# Reading a minibinder interface, one mutation at a time

Our target was a histidine phosphatase family protein from Actinomycetes.

Target sequence: MGRTRLYLVRHGEQDPACGHAPDGGLSPHGRDQAERLGQRLRTVPFTAIHHSPLPRAAQTAAIVAGYLPRVPAHACDLVTDRTPVPSPGQRDSYPGRWHTWLDGVPPDERDEDALVLRAAVDHFGVTSAGDRDELLITHNFVIGWFVRHVLDAPTWRWIGLHQDNCAITVVQWASDRPPVLVSYNDTGHLPP

Starting binder: MSAEARKWLKDAMYLARQLEKLFKLLKRAAEGGHPGEKLAILKVIIEVNRKYQEALKKLEEALS

Predicted complex (target, then binder):
Amino acid sequence: MGRTRLYLVRHGEQDPACGHAPDGGLSPHGRDQAERLGQRLRTVPFTAIHHSPLPRAAQTAAIVAGYLPRVPAHACDLVTDRTPVPSPGQRDSYPGRWHTWLDGVPPDERDEDALVLRAAVDHFGVTSAGDRDELLITHNFVIGWFVRHVLDAPTWRWIGLHQDNCAITVVQWASDRPPVLVSYNDTGHLPP
Amino acid sequence: MSAEARKWLKDAMYLARQLEKLFKLLKRAAEGGHPGEKLAILKVIIEVNRKYQEALKKLEEALS
């Protein structure tokens, strides 16, 4: 049985000058981050690029795809900007100091009890006969949930797993061993 | 209504709202072309529906 490596990447920096647009595209710095990301990843034999449908992620993916011309790219609603907040019944499993912040998460980002993010992990965290490399361009808390799952940490601990824009986190599944956090928040391709 | 019955009614209403959101998500995915996404969303719907049926059963018991 082969192994699956999932390359989890947070989209490039969003343009703050987009004013009131909630889904603005990349800043000039964010585009530079995505170019460097593509240069870093161009030798990886990806099966596919999967990206959040939000403009900042789609634009990051489009730039990276320029370095991977034979690799198909797909928008994936499973990994849009989601925050795995507790449902009311699970609130007490989170430390009380986080409750006010959790209550403030916008309704359109709330994925209560990680209903959709658990499905995202199950969808991507599969093995097959051969080795596979998959690229996933998504958001901070989505990546945090994947890492929390791989480490089997307490449910609330996606809190505290920070991702820099265009940083690379690699997780791996193989049928004969636990999932592995191979590397975390790697910015070696980006300026300081 | 007992406190237990109010709890299960609240749970059922919550799960019904989640099902509505998930069907909207499935509809959007059906309009796109992402491989496997529709099935992944459908599997979530099935699981949430199972929990919804459980909450309704508990509500029925609490009202009995």
């Amino acid at each position: 049985m082969g192994r699956t490596r999932l390359y989890l990447v947070r989209h490039g920096e969003q343009d703050p000058a987009c004013g009131h647009a909630p889904d603005g595209g990349l800043s000039p710095h964010g585009r530079d981050q995505a170019e460097r990301l593509g240069q870093r990843l161009r030798t990886v034999p990806f099966t596919a690029i999967h990206h959040s449908p939000l403009p900042r992620a789609a634009q990051t993916a489009a730039i990276v795809a320029g370095y991977l011309p034979r690799v198909p790219a797909h928008a994936c609603d499973l990994v849009t900007d989601r925050t795995p907040v507790p449902s009311p019944g699970q609130r007490d499993s989170y430390p009380g100091r986080w409750h006010t912040w959790l209550d403030g998460v916008p309704p359109d980002e709330r994925d209560e009890d990680a209903l959709v993010l658990r499905a995202a992990v199950d969808h991507f965290g599969v093995t097959s006969a051969g080795d596979r490399d998959e690229l996933l361009i998504t958001h901070n808390f989505v990546i945090g949930w994947f890492v929390r799952h791989v480490l089997d940490a307490p449910t609330w601990r996606w809190i505290g797993l920070h991702q820099d824009n265009c940083a690379i986190t690699v997780v791996q599944w193989a049928s004969d061993r636990p999932p592995v956090l191979v590397s975390y928040n790697d910015t070696g391709h980006l300026p300081p | 209504m007992s406190a237990e019955a109010r709890k299960w009614l609240k749970d059922a209403m919550y799960l019904a709202r989640q099902l509505e959101k998930l069907f909207k998500l499935l509809k959007r995915a059906a309009e796109g072309g992402h491989p496997g996404e529709k099935l992944a969303i459908l599997k979530v719907i099935i699981e949430v529906n199972r929990k919804y049926q459980e909450a309704l059963k508990k509500l029925e018991e609490a009202l009995s």

Every structure and outcome that follows was predicted by computer, and none was measured.

## 1. A40G

We began with the starting binder as the reference. Its A40, on helix 2, rested against the target's H123 and was changed to glycine.

The mutant ranked worse. It could not be placed reliably on the target, so we had no contacts to read. Glycine may have cost both side-chain contact and helix stability.

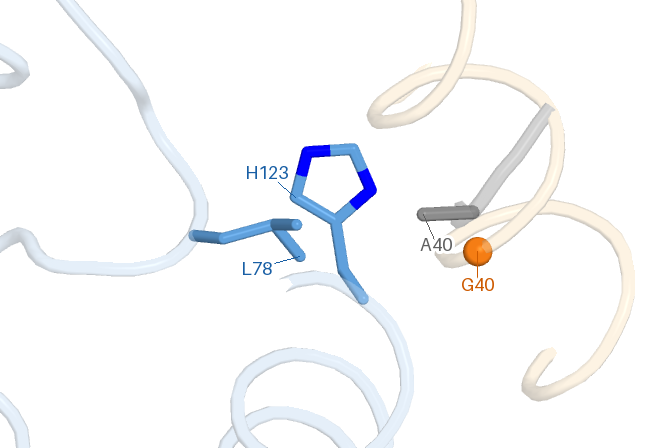
A40G beside target L78 and H123, with the old side chain in gray, the new residue in orange and the target's residues in blue. In every panel, a dashed line is a polar contact in that particular model; only those that persist from model to model count as bonds in the text.

## 2. L25M

On the binder's helix 1, L25 lay against target D77 and V116. Here it became methionine.

Predicted binding was stronger, and this mutant became the reference. M25 kept only the D77 contact, but binder Y14 gained hydrogen bonds to the backbone of target R110 and E112, and binder K21 formed a salt bridge with target D108. A few other contacts disappeared. Perhaps the flexible, unbranched chain let the helix settle differently.

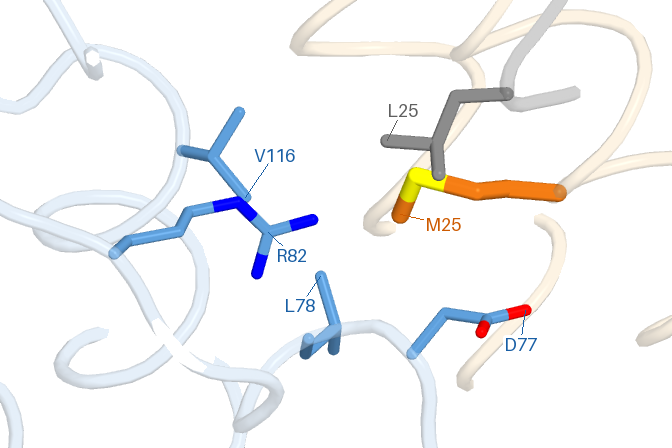
L25M among target D77, L78, R82 and V116.

## 3. Y14T

Besides making those backbone hydrogen bonds, Y14 leaned on target E112. This mutation replaced it with threonine.

The result was inferior by the score. T14 still touched E112, but the backbone bonds and the K21 salt bridge were gone. Threonine was probably too short to stand in for the ring, and new hydrogen bonds from binder Q18 and K21 apparently did not compensate.

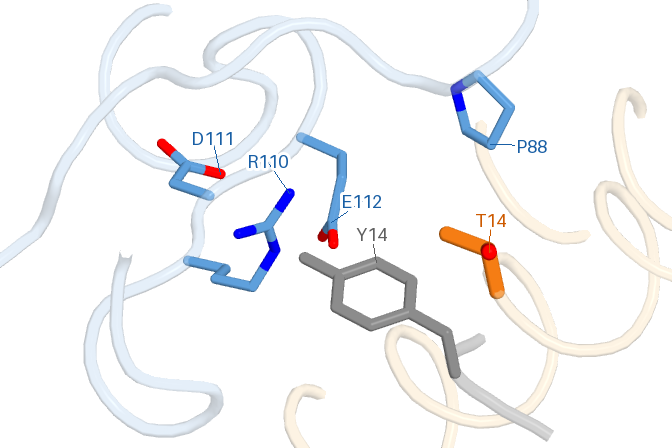
Y14T with target P88, R110, D111 and E112.

## 4. R28Y

Next, tyrosine replaced the binder's R28, which formed a salt bridge from helix 1 to target D77.

This mutant ranked far worse, and its position on the target was uncertain. A neutral ring cannot balance aspartate's charge, so the lost ion pair was the likely cause.

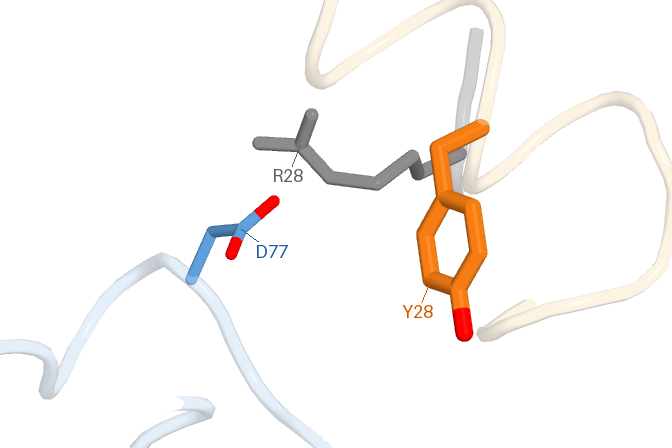
R28Y and target D77.

## 5. E47R

E47, on the binder's helix 2, only grazed target L115. Arginine reversed its charge.

Predicted binding was far weaker, even though R47 formed a salt bridge with target D122. The contacts did not explain the loss, a reminder that one attractive interaction need not improve the whole design.

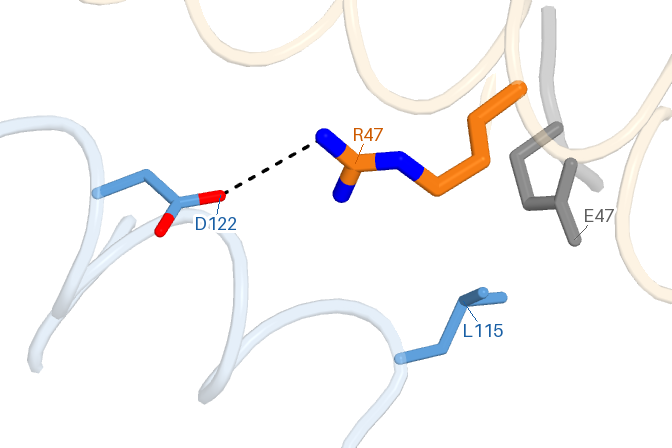
E47R near target L115 and D122.

## 6. Y14F

We returned to Y14, with its ring on target E112 and its hydrogen bonds to the R110 and E112 backbone. Phenylalanine removed just the hydroxyl.

The mutant ranked worse. Its ring contacted target S87 and E112 but made neither hydrogen bond, suggesting that the hydroxyl helped hold this reference in place.

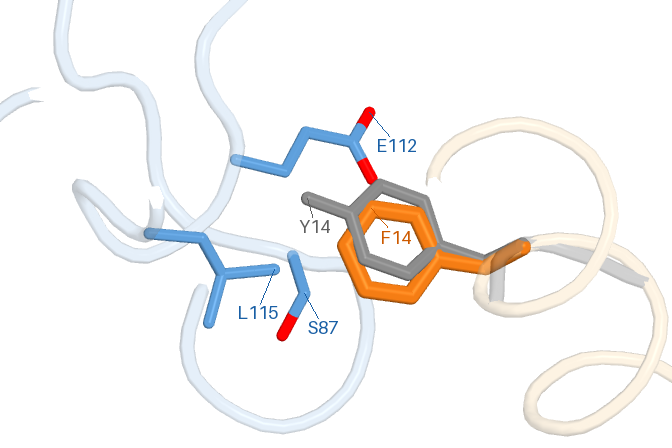
Y14F with target S87, E112 and L115, the old binder superimposed on the new pose.

## 7. M25V

The binder's M25, which sat against target D77, was now exchanged for valine.

By the score, valine was inferior. It scarcely reached target D77 and R82. Binder Y14 traded its backbone bonds for a different hydrogen bond to E112, K21 lost its salt bridge, and R28 came near the similarly charged target R82. The short, branched side chain seemed unable to support the arrangement that methionine allowed.

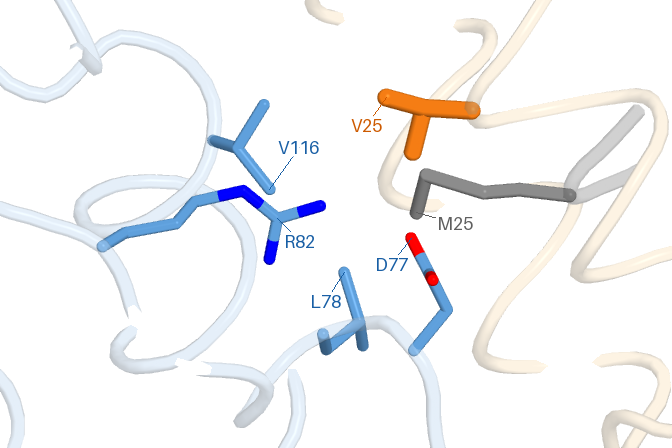
M25V among target D77, L78, R82 and V116.

## 8. Q18D

Q18, on the binder's helix 1, made only glancing contact with target R110. It became aspartate.

This gave far weaker predicted binding. D18 found no consistent partner, and nearby Y14 lost its hold on target R110 and E112. Possibly the new negative charge was unwelcome near the target's acidic loop, or aspartate weakened the helix.

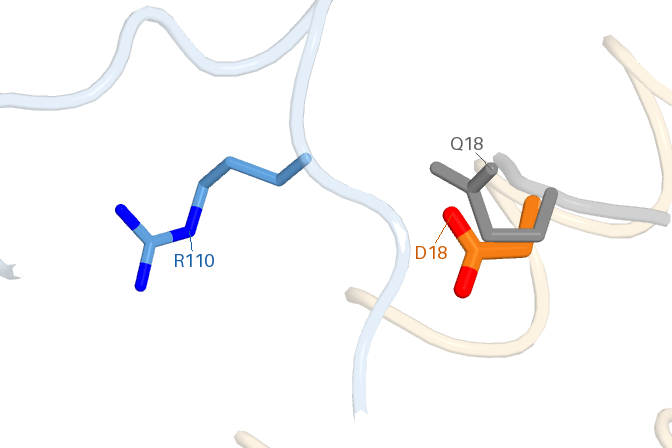
Q18D and target R110.

## 9. R28D

We came back to R28 and its salt bridge with target D77, this time with aspartate as the replacement.

The mutant ranked far worse. D28 put a negative charge close to D77, presumably turning attraction into repulsion. Together with R28Y, this argued for a positive charge here.

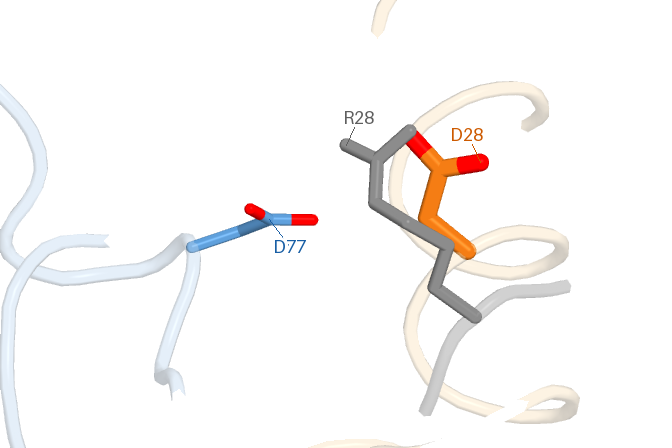
R28D and target D77.

## 10. V44Y

On the binder's helix 2, V44 nestled against target V116. This mutant carried tyrosine instead.

It was far inferior by the score and yielded no trustworthy binding pose. The ring was plausibly too large for the space between the binder and target helices.

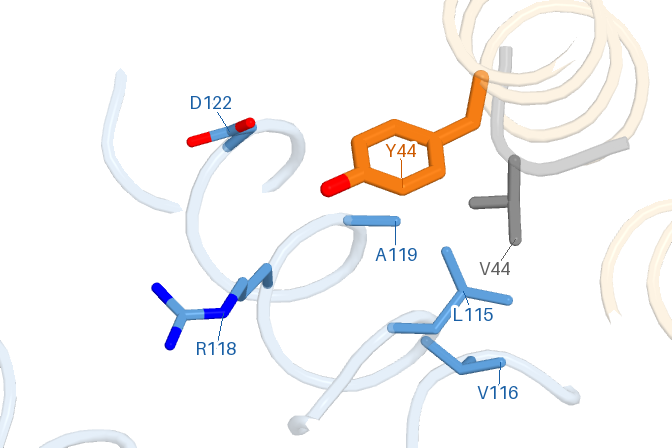
V44Y with target L115, V116, R118, A119 and D122.

## 11. K21Y

Tyrosine next replaced K21, the helix 1 lysine that paired with target D108.

Predicted binding was about the same, and the reference kept its lysine. Y21 merely brushed target R82, while binder Q18 hydrogen-bonded to R82, and binder Y14 and E47 gained packing against target R110 and L115, respectively. Those gains may have offset the missing salt bridge.

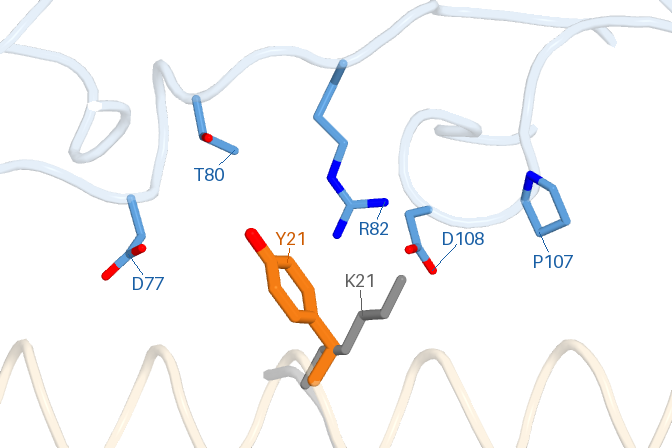
K21Y with target D77, T80, R82, P107 and D108.

## 12. K51R

Further along helix 2, the binder's K51 lay against target L115. It was changed to arginine.

This mutant ranked far better and became the reference, now carrying L25M and K51R. R51 kept the L115 contact and added packing and a salt bridge with target D113. Binder Y14 and E47 also settled against target R110 and L115, respectively, while E37 left target C76. Arginine's longer reach and broad charged group probably engaged an aspartate that lysine had missed.

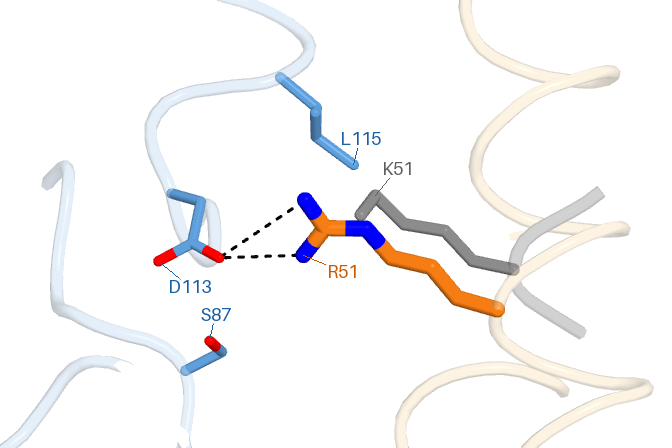
K51R with target S87, D113 and L115.

## 13. A40Q

In the new reference, A40 made only faint contact with target L78, A119 and H123. Glutamine took its place.

The ranking hardly moved, so alanine stayed. Q40 rested against H123 without evident benefit. Both residues suit a helix, which fitted the idea that glycine's earlier problem was flexibility.

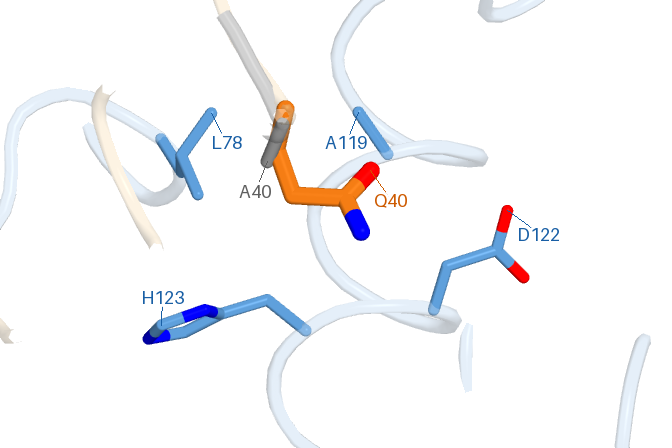
A40Q among target L78, A119, D122 and H123.

## 14. Y14F

Y14 now lay against both target R110 and E112 and hydrogen-bonded to their backbone. Phenylalanine was tried again, with R51 present.

This time predicted binding was essentially unchanged, and the reference retained tyrosine. F14 lost the hydrogen bonds but kept the packing. The R51 salt bridge may have steadied this region enough to make the hydroxyl dispensable, so the cost of a mutation appeared to depend on its background.

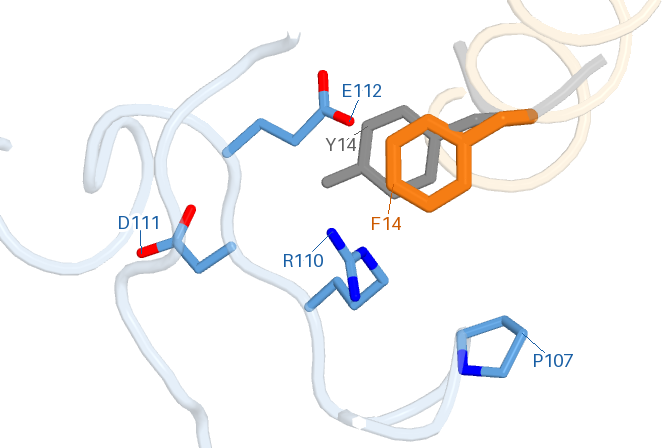
Y14F with target P107, R110, D111 and E112.

## 15. P35Q

In the loop between the binder's helices, P35 just skimmed target H123. It became glutamine.

The mutant was about level by the score and was not carried forward. Q35 had no lasting contact with the target, suggesting that this position contributed little.

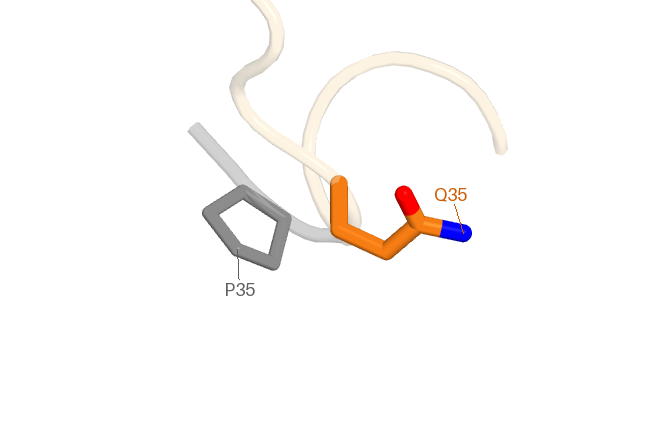
P35Q, with no target residue close enough to be drawn.

## 16. V44L

The binder's V44 now touched both target L115 and V116. Leucine made it one carbon larger.

Predicted binding became far weaker. L44 kept both contacts and reached target A119, and binder Q18 and E37 gained contacts too. However, Y14 lost its grip on target R110, and K21 lost its bridge to target D108. As with tyrosine, extra bulk probably disturbed how the binder sat.

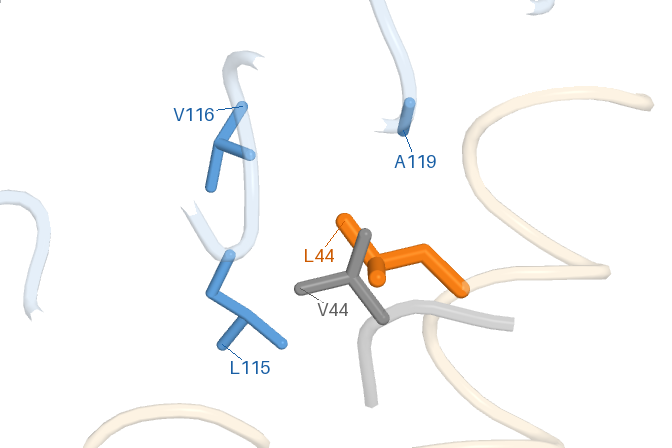
V44L with target L115, V116 and A119.

## 17. H34D

The binder's loop residue H34 rested against H50 and H74 on the target's strands. It was replaced by aspartate.

The mutant ranked about the same, leaving the reference unchanged. D34 hydrogen-bonded to target H50 and H123, while binder E37 came near the like charge of target D77. The gains and losses apparently balanced.

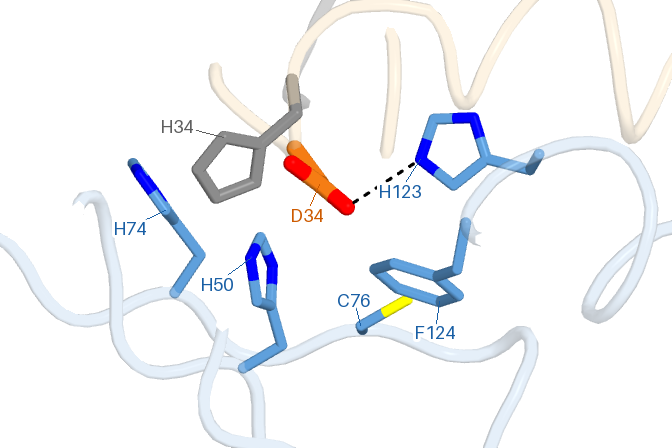
H34D with target H50, H74, C76, H123 and F124.

## The final design and what the target favored

The best design was mutant 12, carrying L25M and K51R. It ranked far better than the start, and its interface was predicted with confidence.

Final binder: MSAEARKWLKDAMYLARQLEKLFKMLKRAAEGGHPGEKLAILKVIIEVNRRYQEALKKLEEALS

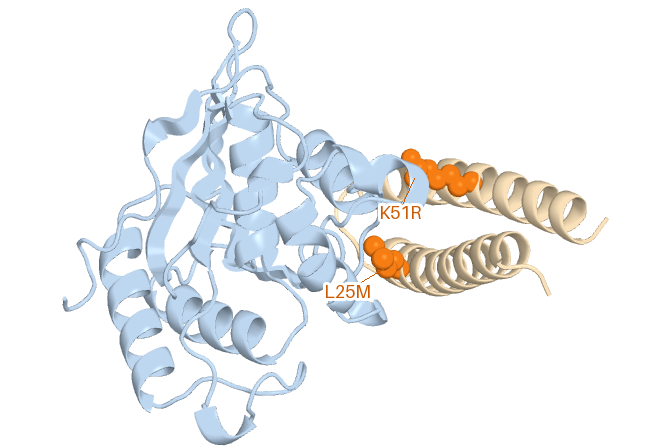
The whole final complex, with the target in pale blue, the binder in pale orange and the changed side chains, M25 and R51, as orange spheres.

So what did this target want from a binder? Above all, the predictions favored arginines facing its loop aspartates: binder R28 with D77, and R51 with D113. They preferred flexible methionine at binder position 25 to leucine or valine, and compact valine at 44 against target L115 and V116. At 14 they favored an aromatic ring against target R110 and E112, with the hydroxyl mattering only before R51 arrived.

Binder positions 21, 34, 35 and 40 each tolerated a quite different side chain. E37 and E47 completed the modelled interface against target H123 and L115, respectively, although E37 was never varied.

The predictions argued most strongly against removing the positive charge at binder position 28, adding bulk at 44, or placing aspartate at 18 or arginine at 47. They also disfavored glycine at 40 and threonine at 14. Even where a residue hardly touched the target, they favored side chains that left the rest of the interface in place.